# Designing a nanobody against UPF0250 protein DD827_04520

The target is UPF0250 protein DD827_04520, from Gammaproteobacteria: MTEETENCEEDTLFEFPCEFPIKVMGADQEKLSEVLREALQQHSPECVDREFTLRPSSKGRFVGITVTITATSKPQLDAIYQALSDSKEVLVAL

The starting nanobody, numbered sequentially like the target, is: EVQLVESGGGLVQAGGSLRLSCVASGITIDDDFMAWYRQPPGNERDWVATIEDEDTYEADSVKGRFTVSRDNAKNTLYLQMNSLEPEDTATYYCWDLDDDIWGQGTLVTVSS

Every structure and outcome here comes from computation, not from measurement.

## 1. D98E

The binder's D98, in CDR3, hydrogen-bonds to the target's S57 and grips its loop at K59 and R61. Would D98E be expected to mature affinity?

Result: Yes, predicted affinity improves. E98 keeps those contacts, adds hydrogen bonds to the backbone of G60 and R61, and rests against R61. The extra reach probably helps the carboxylate engage the loop in this setting. This variant becomes the template, the best design so far, on which further changes are made.

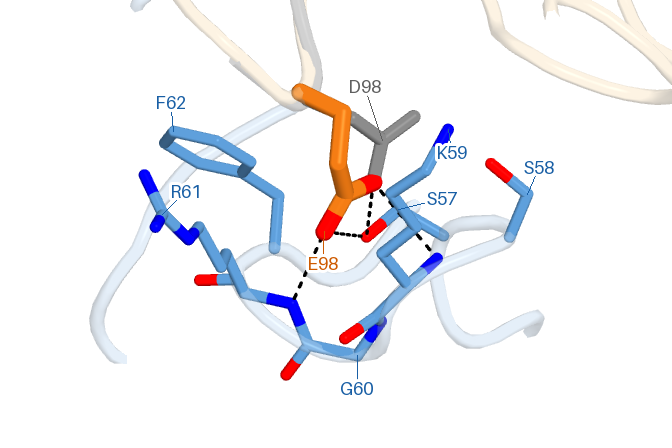
D98E beside target residues S57 to F62, with the old side chain gray, the new one orange and the target's residues blue. The close-ups each come from a single predicted structure, whose polar contacts are dashed; the text follows the consensus of the predictions, so the two can differ.

## 2. Y57N

The binder's Y57, in CDR2, lies against the target's K23 and L94. Suppose someone swaps in Y57N. Would that be a predicted upgrade for binding?

Result: No, a downgrade. N57 makes no lasting contact with the target. A small polar amide probably cannot replace a broad ring that covers both a leucine and the hydrocarbon stem of a lysine.

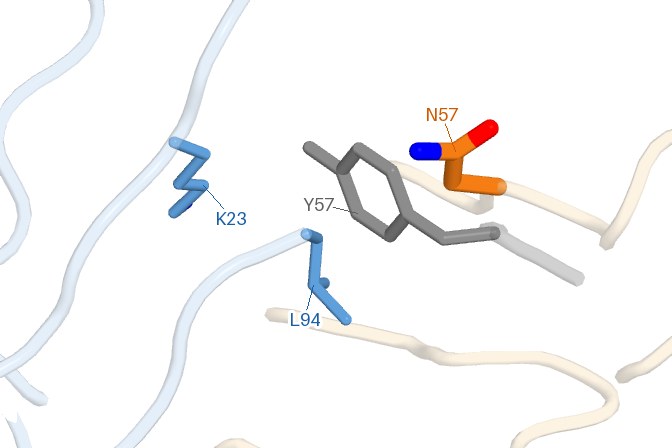
Y57N with the target's K23 and L94.

## 3. D55E + Y57L + D99A

In CDR2, D55 forms a salt bridge with the target's R55, and Y57 covers K23 and L94. In CDR3, D99 only grazes K59 and R61. Is D55E + Y57L + D99A positive, negative or null for predicted affinity?

Result: Negative, most likely. E55 keeps the salt bridge, but L57 and A99 do not hold on to the target, and E98 loses some of its contacts with G60 and R61. Losing the ring may again matter, although the three changes cannot be separated.

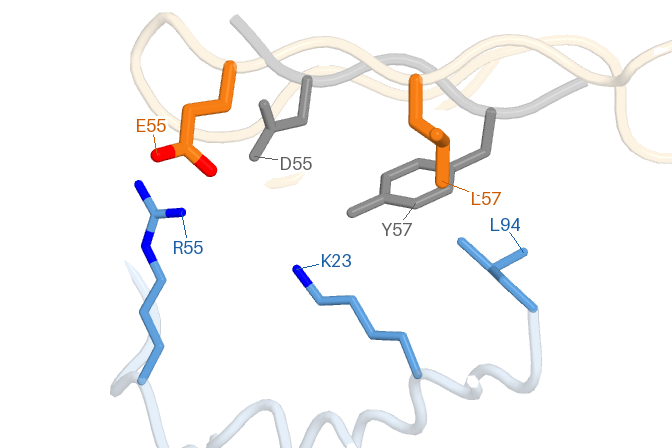
Y57L and D55E with the target's K23, R55 and L94.

## 4. T28E + T50F + E98Q

The backbone of T28, in CDR1, hydrogen-bonds to the target's K59. T50, in CDR2, touches L94, and E98 holds the S57 to R61 loop. Would T28E + T50F + E98Q count as affinity-maturing in the model?

Result: No, predicted affinity erodes sharply, and the binder cannot be placed reliably. Q98 removes a negative charge beside a basic loop, and F50 may crowd L94. Either is plausible, but neither is tested alone.

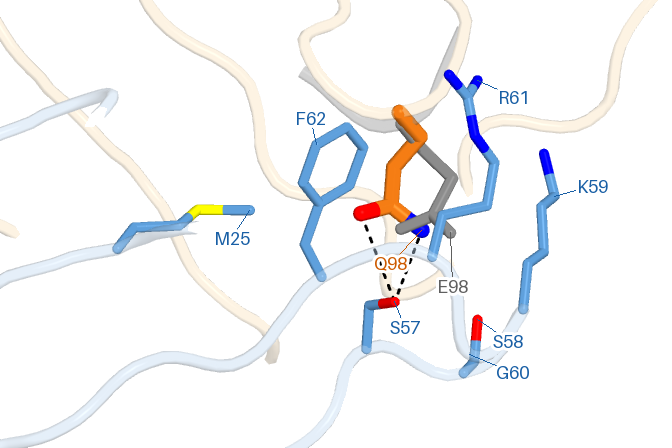
E98Q with the target's M25 and S57 to F62.

## 5. F33N

The binder's F33, in CDR1, sits against M25, V92 and L94 on the target's strands. If F33N is swapped in, is binding expected to get an upgrade?

Result: No, a steep downgrade, with no trustworthy model of the complex. Those target side chains form a hydrophobic patch. Asparagine is smaller and needs hydrogen-bond partners, so it probably leaves the patch poorly covered.

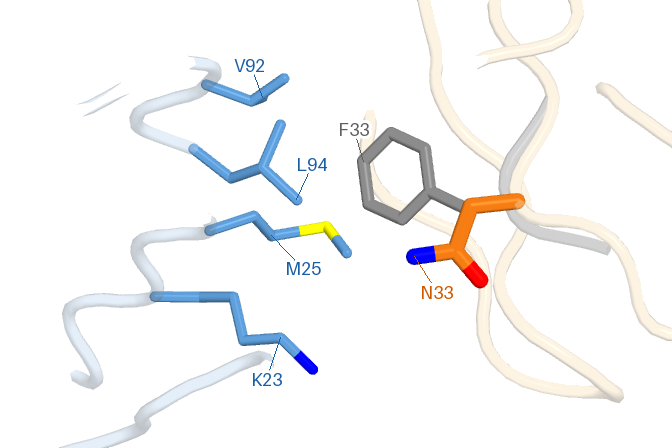
F33N with the target's K23, M25, V92 and L94.

## 6. D99E

The binder's D99 brushes the target's K59 and R61. How would you rate D99E for predicted affinity: positive, negative or null?

Result: Null, most likely. E99 forms a salt bridge with R61, yet the design fares about the same. An exposed ion pair may gain little, since water already stabilizes both charges. The template keeps D99.

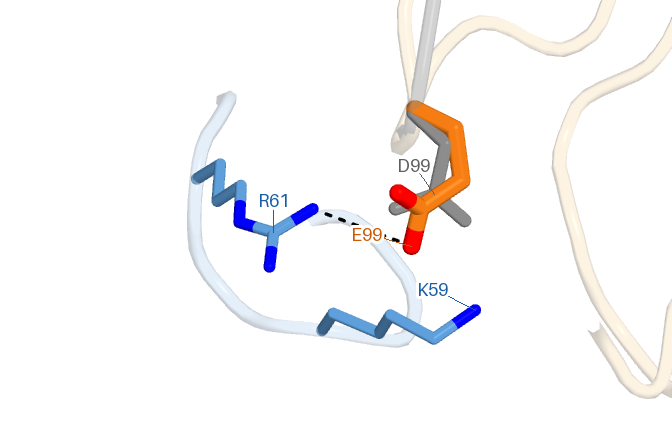
D99E with the target's K59 and R61.

## 7. D32G + F33G

In CDR1, D32 hydrogen-bonds to the target's S58 and pairs with K59, while F33 covers M25, V92 and L94. Would D32G + F33G be predicted to mature affinity?

Result: No, it erodes expected affinity severely, and no dependable binding arrangement emerges. The glycines strip away both a charged and a hydrophobic side chain, and may loosen the loop too. This fits the outcome of F33N but does not reveal how much D32 contributes.

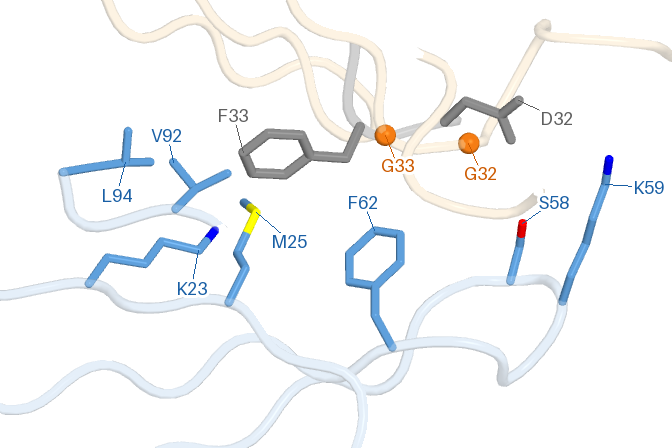
F33G and D32G with target residues including M25, S58, K59, V92 and L94.

## 8. D31G + E58Y

The binder's D31, in CDR1, makes only glancing contact with the target's S58. The binder's E58, in CDR2, has no regular target partner. Suppose D31G + E58Y goes in. Would the model call that an upgrade for binding?

Result: Yes, a predicted upgrade. G31 still just skims S58, and Y58 stays off the target, so the contacts do not explain the gain. Loop shape or the removal of two negative charges could play a part. Both changes join the template.

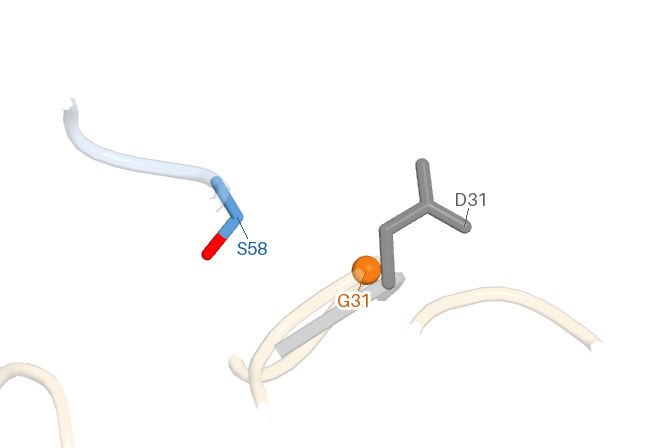
D31G with the target's S58.

## 9. E52W

The binder's E52, in CDR2, forms salt bridges with the target's K23 and R55 and also lies along R55. Rate E52W as positive, negative or null for computed affinity.

Result: Strongly negative, most likely. W52 touches K23, M25, R55 and G64, and the binder's D53 now leans on R55. However, both of E52's salt bridges vanish, the binder's W47 and T50 lose L94, and its W95 loses V92. The bulky ring probably pries the hydrophobic surfaces apart while leaving two positive charges less well compensated.

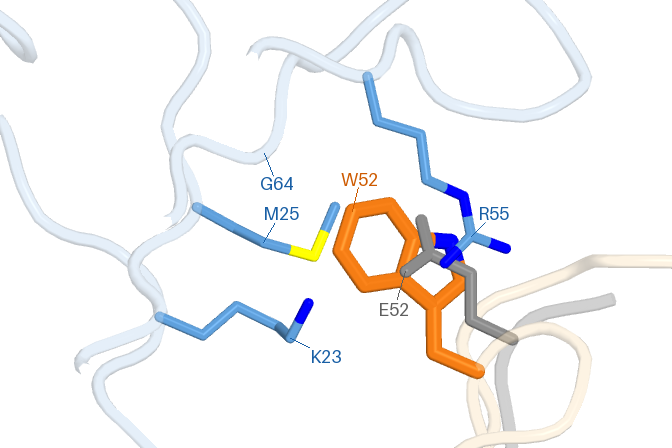
E52W with the target's K23, M25, R55 and G64.

## 10. F33L + D55I

F33 rests on the target's M25, V92 and L94, and D55 pairs with its R55. Should F33L + D55I be expected to mature affinity?

Result: No, predicted affinity falls a long way, and the binder's position becomes uncertain. Leucine is hydrophobic but may not fill the space of a flat ring, and isoleucine cannot form a salt bridge. The loss could come from either or both.

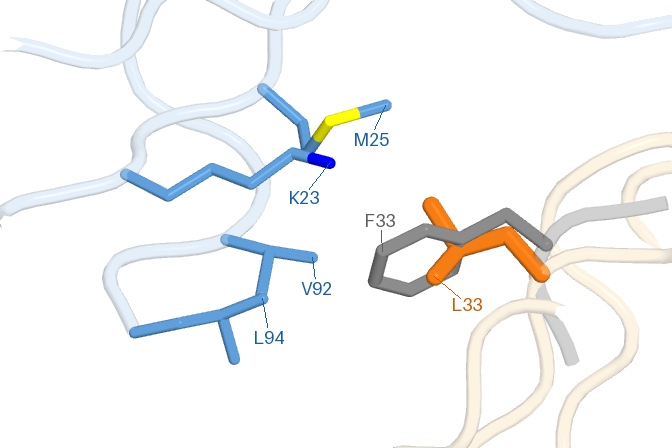
F33L with the target's K23, M25, V92 and L94.

## 11. T28Q + E98D + D100Q

T28 bonds through its backbone to the target's K59, and E98 bonds to S57 and the backbone of K59, G60 and R61. D100, in CDR3, has no consistent target contact. Would swapping in T28Q + E98D + D100Q upgrade modelled binding?

Result: Yes, an upgrade, and all three changes enter the template. Q28 keeps the backbone bond, and Q100 settles against the target's F62. D98 bonds to both S57 and S58 and to the backbone of K59 and R61, though no longer to G60. The binder's D53 gives up its salt bridge with R55.

The new F62 contact may help, but no single change can take the credit. Since aspartate returns at 98, the preferred length of that acid may depend on its neighbors.

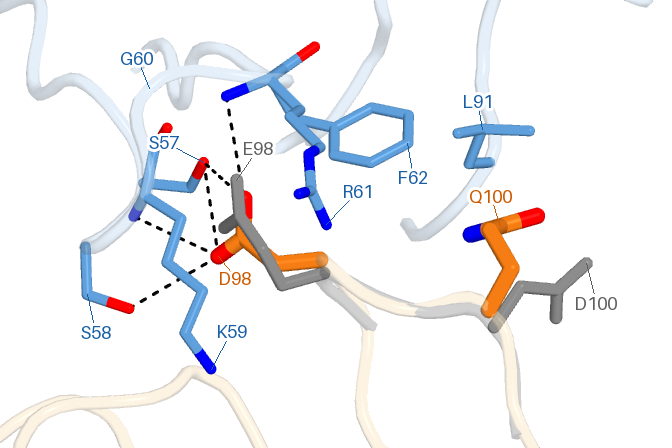
E98D and D100Q with the target's S57 to F62 and L91.

## 12. Q100R

The binder's Q100 lies against the target's F62. Is Q100R positive, negative or null for expected affinity?

Result: Very negative, most likely. R100 still touches F62, and the binder gains backbone hydrogen bonds from G31 to S58 and from E52 to R55, plus a salt bridge from D53 to R55. But D32 loses its bond to S58, and D98 loses those to S57 and S58. A long, positive side chain near this basic target loop may shift the binder enough to spoil its hold on the serines.

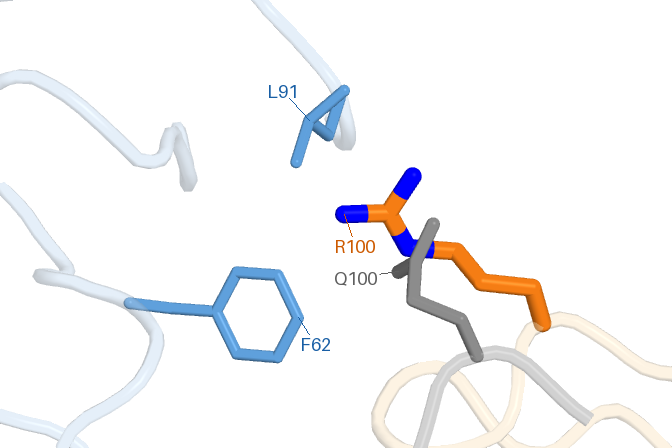
Q100R with the target's F62 and L91.

## 13. G31S + D32S + Y57S

G31 skims the target's S58, D32 engages S58 and K59, and Y57 covers K23 and L94. Would G31S + D32S + Y57S be an affinity-maturing change by prediction?

Result: No, it erodes predicted affinity heavily. The binder's S31 and S32 only brush S58, and its S57 is out of steady reach of the target. Q28 loses its bond to K59, and D98 loses one to the R61 backbone. Giving up a salt bridge and a ring together probably weakens two separate parts of the interface.

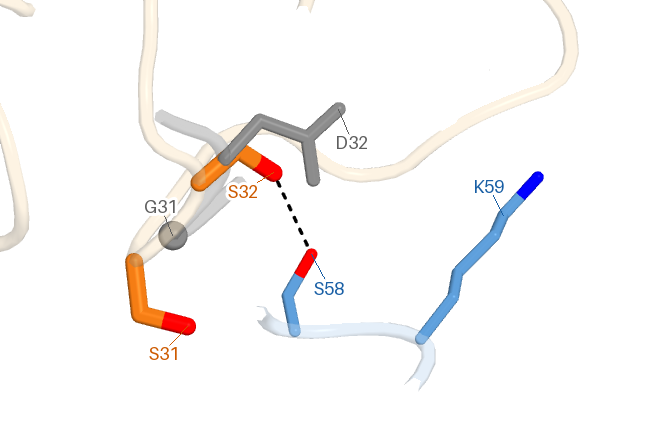
D32S and G31S with the target's S58 and K59.

## 14. D32K + Y57F + D99F

D32 bonds to the target's S58 and pairs with K59, and Y57 meets K23 and L94. In the current template, D99 forms salt bridges with K59 and R61. Suppose someone tries D32K + Y57F + D99F. Is that a predicted upgrade for binding?

Result: No, a major downgrade that leaves the docking unresolved. The basic loop loses two acidic partners and faces a lysine instead, which probably repels it. F57 keeps a ring, and its own effect is unknown.

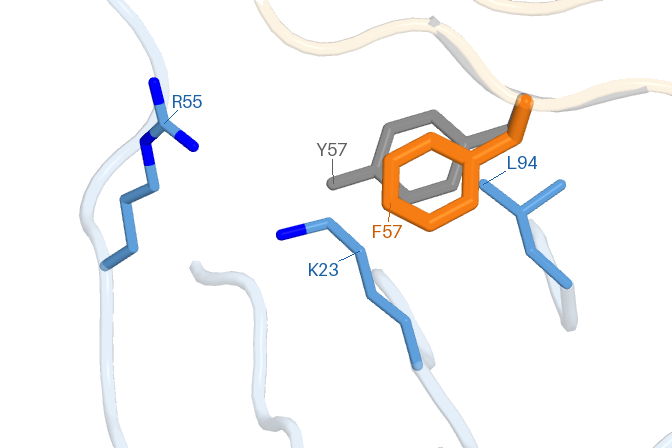
Y57F, overlaid on the template's pose, with the target's K23, R55 and L94.

## 15. G31S + L97Q + D98S

G31 lightly touches the target's S58. L97, in CDR3, nestles against M25 and F62, and D98 hydrogen-bonds along the S57 to R61 loop. Rate G31S + L97Q + D98S as positive, negative or null for modelled affinity.

Result: Deeply negative, most likely, with no convincing placement of the binder. Q97 brings a polar group to a hydrophobic spot, and S98 probably cannot reproduce a carboxylate's web of hydrogen bonds.

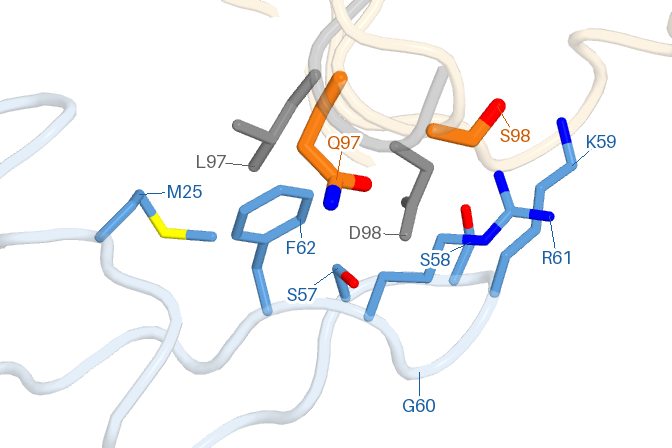
D98S and L97Q, overlaid on the template's pose, with the target's M25 and S57 to F62.

## 16. L97D + D98S

L97 contacts the target's M25 and F62, while D98 holds S57, S58, K59 and R61. Would L97D + D98S mature computed affinity?

Result: No, it drops greatly, and the complex cannot be modelled with confidence. Moving the acid one position earlier likely puts a charge against hydrophobic residues and takes it from the loop that suits it. This variant and the previous one both alter 97 and 98, so their shares remain unknown.

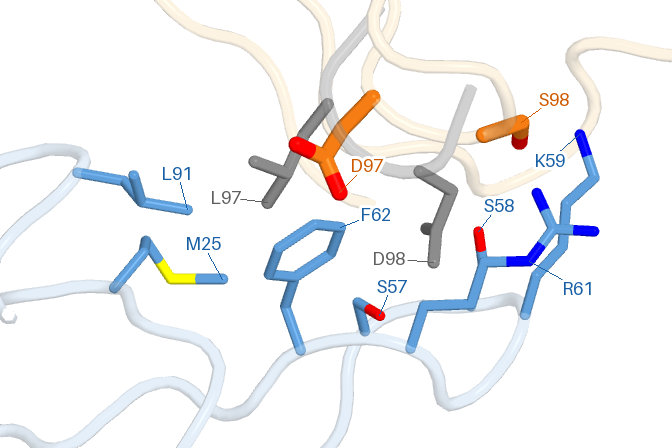
D98S and L97D, overlaid on the template's pose, with target residues including M25, S57, S58, K59, R61 and F62.

## 17. D32E + E52K + Y57F

D32 engages the target's S58 and K59, E52 bridges K23 and R55, and Y57 lies over K23 and L94. With D32E + E52K + Y57F swapped in, would binding be expected to improve?

Result: No, a large downgrade, again without a reliable complex. D32E and Y57F are chemically mild, whereas E52K sets a positive charge beside two others. That reversal is the likeliest cause, though it is not isolated.

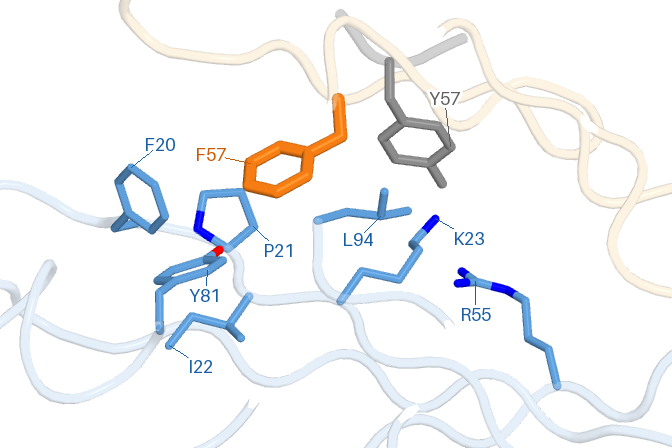
Y57F with target residues including K23, R55 and L94.

## What this target wants from a binder

The best design is variant 11, which has a confidently modelled interface and is predicted to bind far better than the start. It carries T28Q + D31G + E58Y + D100Q, with position 98 back at aspartate.

Its sequence is: EVQLVESGGGLVQAGGSLRLSCVASGIQIDGDFMAWYRQPPGNERDWVATIEDEDTYYADSVKGRFTVSRDNAKNTLYLQMNSLEPEDTATYYCWDLDDQIWGQGTLVTVSS

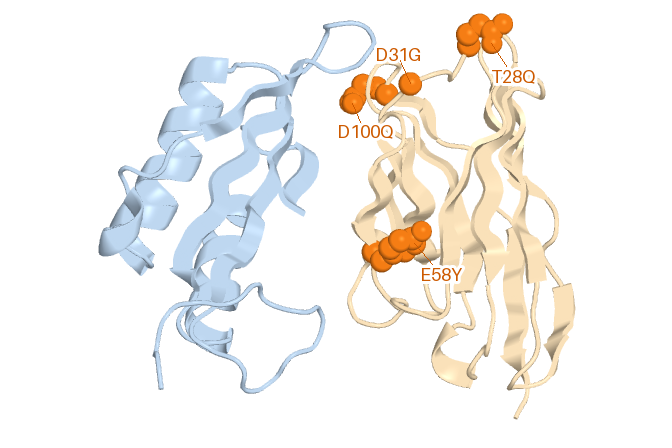
The final complex, with the target pale blue, the binder pale orange and the side chains that differ from the start as orange spheres.

The predictions favor hydrophobic cover on the target's strands. The binder's F33 meets M25, V92 and L94, and Y57 meets K23 and L94. Both appear to need their rings, since asparagine alone at either position lowers predicted binding. W47, T50 and W95 complete the cover of L94 and V92, while L97 spans M25 and F62.

Around this patch, the predictions favor acids facing the target's positive charges: E52 for K23 and R55, D55 for R55, and D32 and D99 for the loop bearing K59 and R61. Position 98 suits aspartate or glutamate, hydrogen-bonded to that loop's serines or backbone. At 100, neutral glutamine beside F62 fares far better than arginine.

The predictions argue against small or polar replacements at 33, 57 and 97, a bulky ring at 52, removing the acid at 98, and new positive charges at 32, 52 or 100, although several of these rest on combined changes. They also suggest that new contacts are worth little if they displace the ones that hold the interface together.